Student: The target is an HTH araC/xylS-type domain-containing protein from a Clostridiales bacterium: MRTALSRCINNINEKYKENLTARDMADRFNISYSYFSRMFKRLTGRSFCQYLNSIRIAEAEKLLVTTDMTITAIAMETGFCDTCHLIVKFKEEKGTTPMGFRKTYAQDNQVNRFLDAE
The starting design is a 75-residue minibinder: MSILEFLEESDGSMIIEAELSDGIWTVQARTDKGVLDVELTERELKRSIRELLENGYLVFLFRFGDEIKVFVVPQ
Where do they meet?

Tutor: The binder's strands cover a helical target surface including Glu61, Lys62, Val65 and Tyr105. Strand 4 also hydrogen-bonds through its backbone to the target loop at Asn109 and Gln110, while helix 2 meets target Phe114 and Leu115. These structures are modelled, and every effect on binding is predicted from them, not measured.

Student: What does the first replacement in the binder, p.Ile15Phe, do?

Tutor: Ile15, on strand 1, rests against target Ala58, Glu61 and Lys62. With phenylalanine, computed binding goes down. The ring finds no lasting contact, binder Ser13 loses its hydrogen bond to target Lys62, and binder Phe71 leaves target Phe101 and Tyr105. The ring is probably too bulky here.

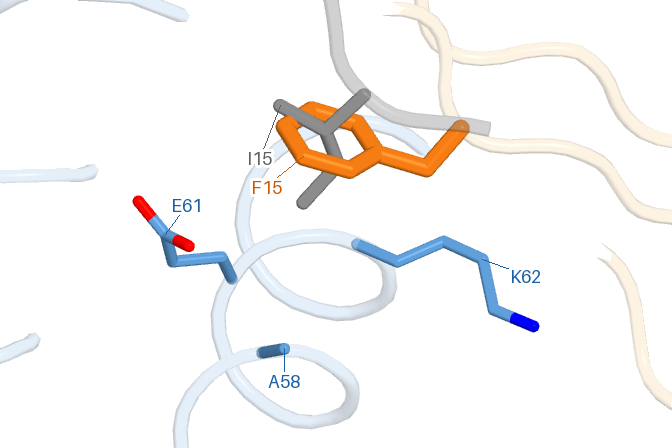
The replacement p.Ile15Phe beside target Ala58, Glu61 and Lys62, with the old side chain gray, the new one orange and target residues blue. Throughout, dashed lines are the polar contacts of just the one model drawn; the text goes by what most predictions agree on, which may be fewer bonds.

Student: What about p.Leu61Ile?

Tutor: Leu61, on strand 4, touches target Gln110, Val111 and Phe114, and its backbone bonds to Asn109 and Gln110. The variant ranks worse. The backbone bonds survive, but packing against Gln110 goes, as does binder Ile49's contact with Phe114. Isoleucine branches nearer the backbone, so shape may matter.

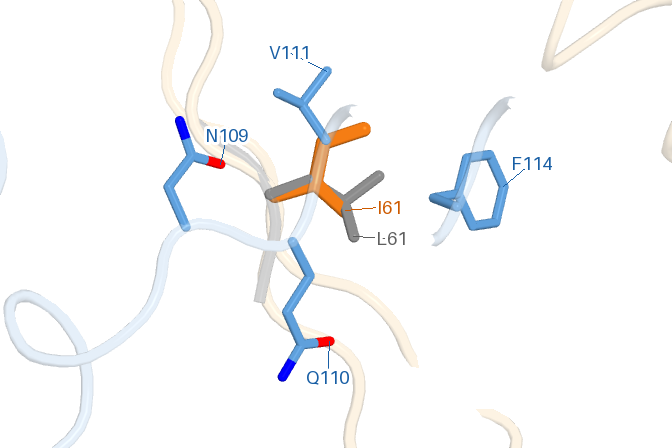
Binder p.Leu61Ile with target Asn109, Gln110, Val111 and Phe114.

Student: And p.Leu45Lys?

Tutor: Leu45, on helix 2, lies against target Phe114. Computed binding goes down sharply, and no reliable bound arrangement emerges. A charged side chain is presumably a poor substitute in this hydrophobic contact.

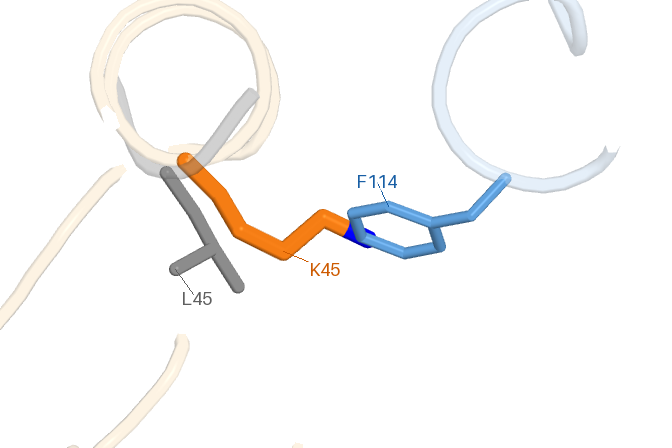
Binder p.Leu45Lys near target Phe114, with the variant overlaid on the earlier design's pose.

Student: How do p.Asp32Gly and p.Arg50Lys fare together?

Tutor: Loop residue Asp32 touches target Asn13 and bonds to it through its own backbone. Arg50, on helix 2, touches target Leu115 and hydrogen-bonds to that residue's backbone. The ranking hardly moves, so the start remains the running best. Gly32 keeps only the backbone bond, and Lys50 only the packing, suggesting that the lost contacts matter little.

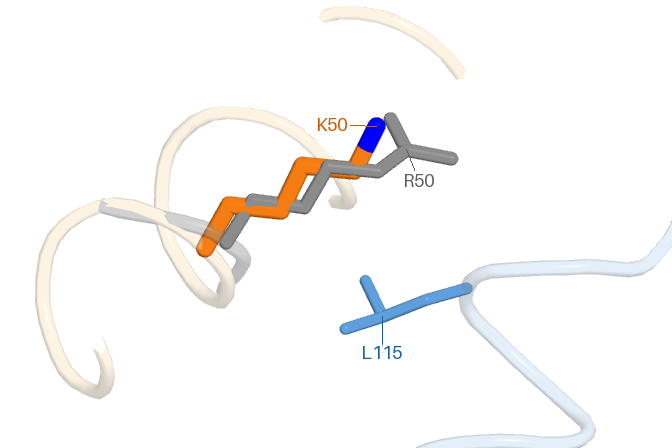
Binder p.Arg50Lys beside target Leu115.

Student: What happens with p.Lys46Leu plus p.Leu53Trp?

Tutor: Both are on helix 2. Lys46 lies along target Phe114 and Leu115 and hydrogen-bonds to the backbone of Phe114 and Ala117, while Leu53 just grazes target Val111 and Leu115. This pair ranks far worse and cannot be placed on the target with confidence. Losing lysine's bonds or crowding in a tryptophan could each be responsible.

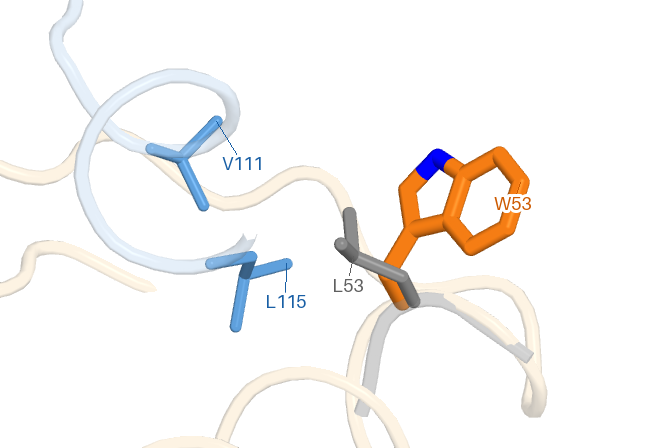
Binder p.Leu53Trp near target Val111 and Leu115, superimposed on the earlier design's pose.

Student: And p.Val59Ile with p.Phe62His?

Tutor: On strand 4, Val59 touches target Val111 and bonds through its backbone to Asn109, while Phe62 contacts target Val65, Tyr105, Gln107 and Asn109. Computed binding goes down. Ile59 keeps valine's contacts, but His62 touches only Tyr105 and Gln110, and binder Ser13 loses its bond to target Lys62. The smaller, more polar ring is a plausible cause, though this step cannot separate the two replacements.

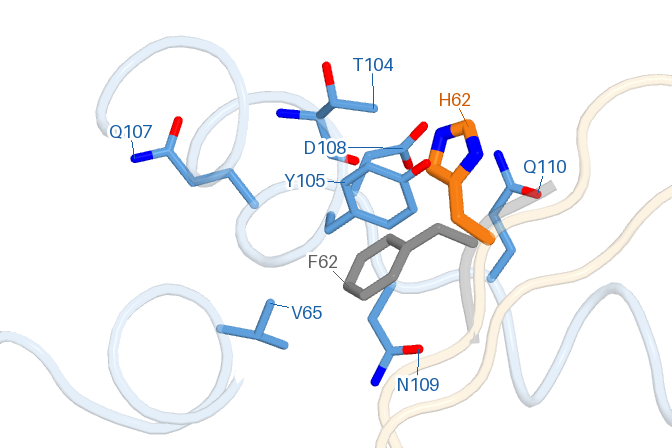
Binder p.Phe62His among target residues including Val65, Tyr105, Asn109 and Gln110.

Student: What does p.Phe71Val do?

Tutor: Phe71, on strand 5, reaches target Glu61, Lys62, Val65, Phe101 and Tyr105. Valine ranks worse. It retains only Lys62 and Val65, so it seems too small to cover this patch, despite being hydrophobic.

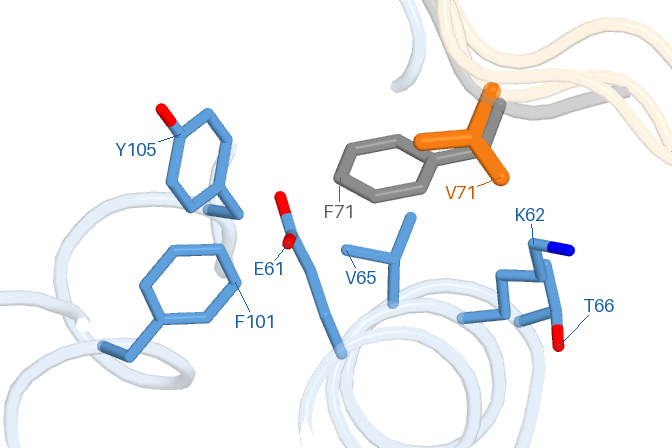
Binder p.Phe71Val facing target Glu61, Lys62, Val65, Thr66, Phe101 and Tyr105.

Student: How about p.Leu58Gln with p.Leu61Val?

Tutor: Leu58, on strand 4, has no consistent target partner, while Leu61 sits against target Gln110, Val111 and Phe114. Computed binding is essentially unchanged, and neither replacement is kept. Gln58 finds no partner either. Val61 preserves the backbone bonds and touches Val111 and Phe114. Like isoleucine, it branches early and gives up packing against Gln110, so those features alone cannot explain the earlier loss.

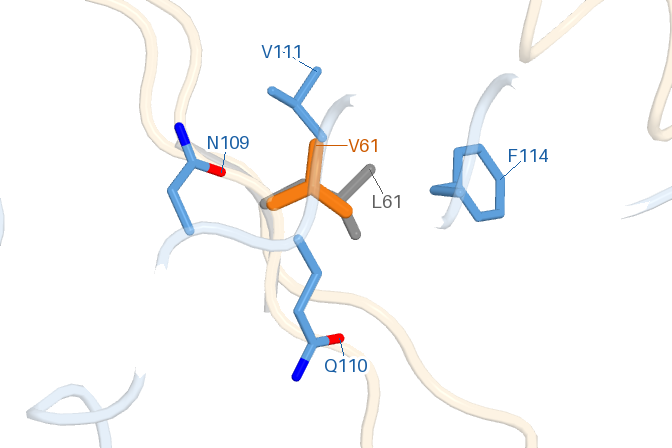
Binder p.Leu61Val with target Asn109, Gln110, Val111 and Phe114.

Student: What comes of p.Asp32Asn with p.Leu58Arg?

Tutor: Asp32 contacts target Asn13, and Leu58 still has no regular partner. The pair ranks better and becomes the running best. Asn32 keeps the same contacts, and Arg58 only brushes target Thr66, so contacts explain little. Both replacements make the binder more positive, which might suit a site containing several glutamates, but neither can be credited alone.

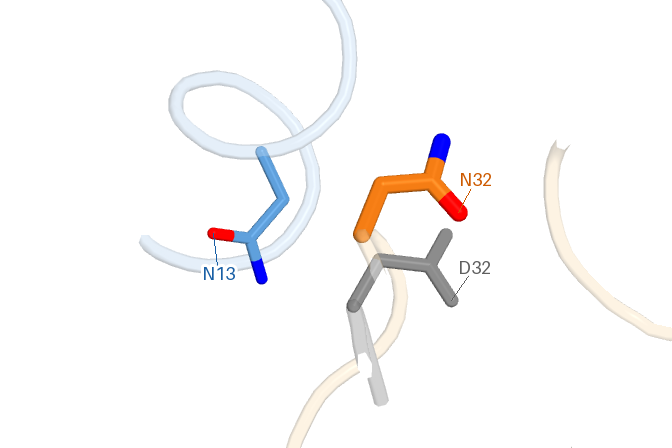
Binder p.Asp32Asn beside target Asn13.

Student: And p.Arg43Glu on that design?

Tutor: Arg43 is on helix 2, without a stable contact to the target. The variant ranks about level with the running best and is not carried forward. Glu43 makes no such contact either, which probably explains why reversing the charge is tolerated.

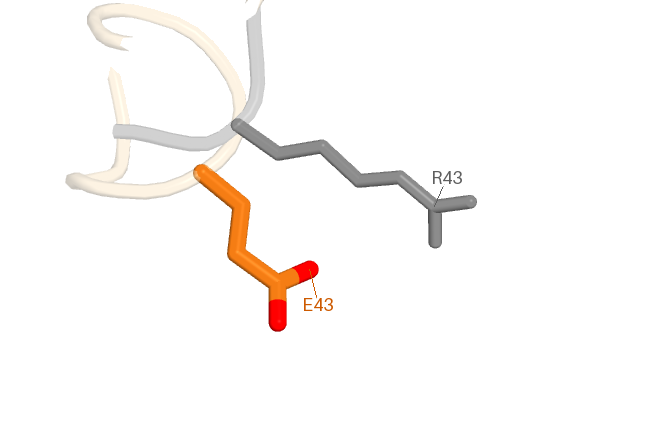
Binder p.Arg43Glu, with no target residue near enough to draw.

Student: What about p.Phe71Glu?

Tutor: Phe71 covers the patch around target Glu61, Lys62 and Val65. Computed binding goes down steeply. Glu71 hydrogen-bonds to target Tyr105 but loses the ring's packing, and binder Ser13 lets go of target Lys62. Together with the valine result, this suggests that the patch needs a large nonpolar group, for which a hydrogen bond cannot compensate.

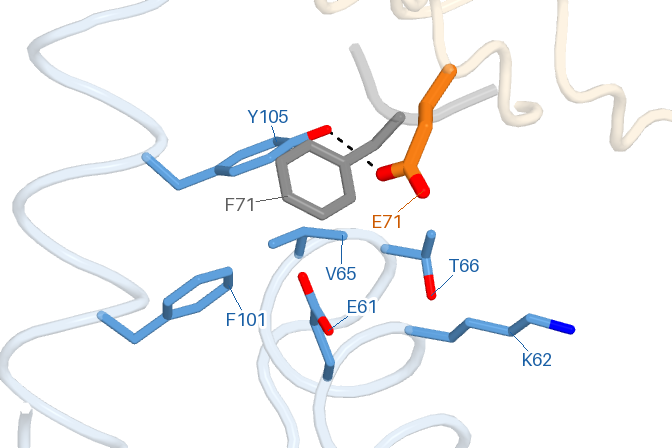
Binder p.Phe71Glu facing target Glu61, Lys62, Val65, Thr66, Phe101 and Tyr105.

Student: How does p.Val59Ser with p.Leu61Glu turn out?

Tutor: Both original residues touch target Val111, and Leu61 also reaches target Gln110 and Phe114. The design ranks much worse, with no dependable placement on the target. Polar side chains probably deprive Val111 and Phe114 of hydrophobic cover, although each replacement's share is unknown.

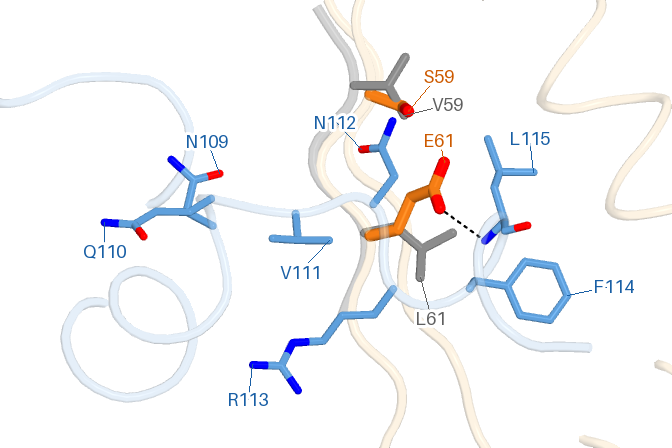
Binder p.Val59Ser and p.Leu61Glu along target residues Asn109 through Leu115.

Student: What does p.Ile68Met do?

Tutor: In the running best, Ile68 on strand 5 only skims target Phe114. Computed binding goes up, and methionine is kept. Met68 settles against Phe114, as does binder Glu42, while binder Trp25 loses that contact. The longer, flexible side chain probably reaches the ring more easily.

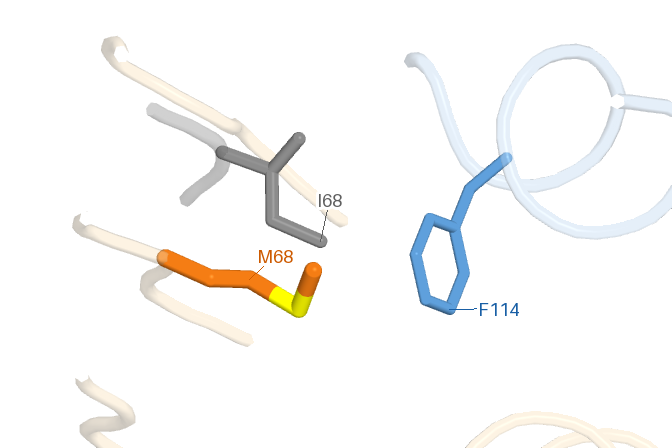
Binder p.Ile68Met beside target Phe114.

Student: And p.Arg58Gln together with p.Met68Ile?

Tutor: Arg58 now hydrogen-bonds to the backbone of target Thr66, and Met68 rests on target Phe114. This combination ranks worse, so both stay. Gln58 has no lasting contact, Ile68 scarcely reaches Phe114, and binder Trp25 returns to that ring as Glu42 leaves it. Undoing the previous step's gain likely contributes, while the value of arginine's bond is not isolated.

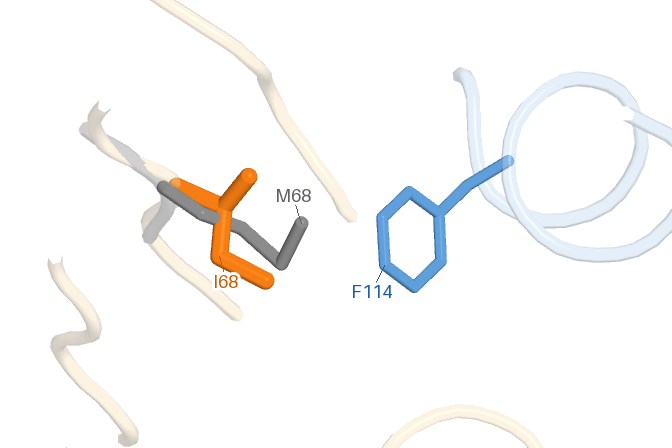
Binder p.Met68Ile near target Phe114, with the old binder overlaid on the new pose.

Student: What about p.Glu67Arg?

Tutor: Glu67, on strand 5, makes no persistent contact with the target. Computed binding goes up, and Arg67 joins the running best. It has no persistent partner either, so the contacts leave the gain unexplained. A longer-range charge effect is only a possibility.

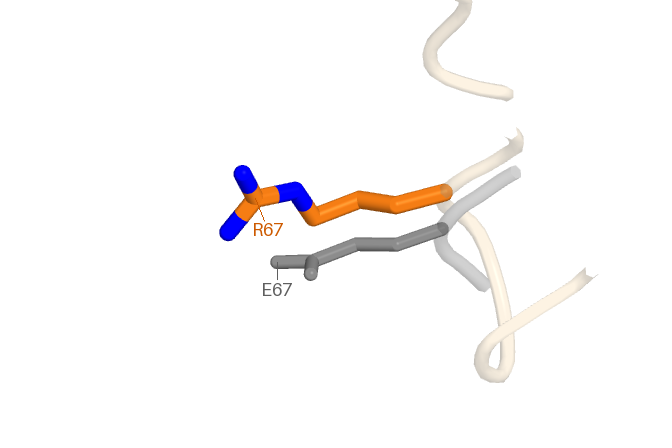
Binder p.Glu67Arg, with no target residue close enough to show.

Student: What does p.Phe62His do by itself?

Tutor: Here Phe62 lies against target Val65, Tyr105, Asp108 and Asn109. Histidine ranks far worse. It still touches Tyr105 and gains hydrogen bonds to the backbone of Tyr105 and Asp108, but loses its other packing. Both designs carrying His62 lose its contact with Val65, suggesting that this position needs nonpolar coverage more than added bonds.

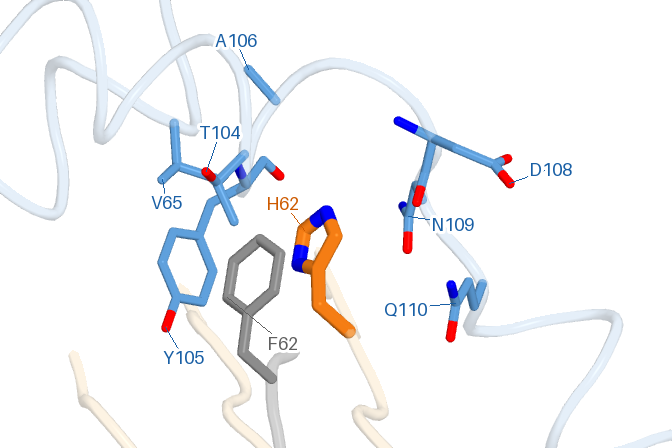
Binder p.Phe62His among target residues including Val65, Tyr105, Asp108 and Asn109.

Student: Which design is best overall?

Tutor: The one carrying p.Asp32Asn, p.Leu58Arg, p.Glu67Arg and p.Ile68Met. It ranks far better than the start, and its interface is confidently predicted. Its sequence is: MSILEFLEESDGSMIIEAELSDGIWTVQARTNKGVLDVELTERELKRSIRELLENGYRVFLFRFGDRMKVFVVPQ

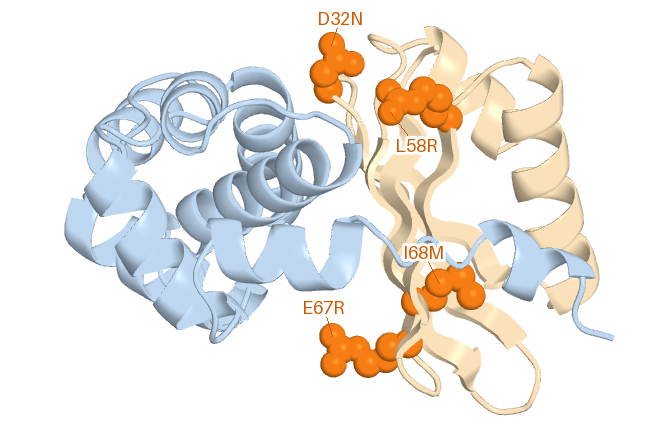
The final complex, with the target pale blue, the binder pale orange and side chains that differ from the start as orange spheres.

Student: So what does this target want from a binder?

Tutor: The predictions favor well-fitted hydrophobic side chains on two patches. Around target Lys62 and Val65, that means binder Ile15 and the aromatic Phe62 and Phe71. Around target Val111, Phe114 and Leu115, it means binder Leu45, Ile49, Val59, Leu61 and the longer Met68, with Lys46 bonding to the target backbone. Between the patches, strand 4's backbone holds target Asn109 and Gln110. At the margins, the predictions favor binder Arg67, and Asn32 together with Arg58.

They disfavor charge in place of packing, as with binder Lys45 or Glu71, and the polar pair Ser59 and Glu61. They also weigh against a bulky ring at binder position 15, isoleucine at 61, histidine at 62, a small side chain at 71, and Leu46 combined with Trp53.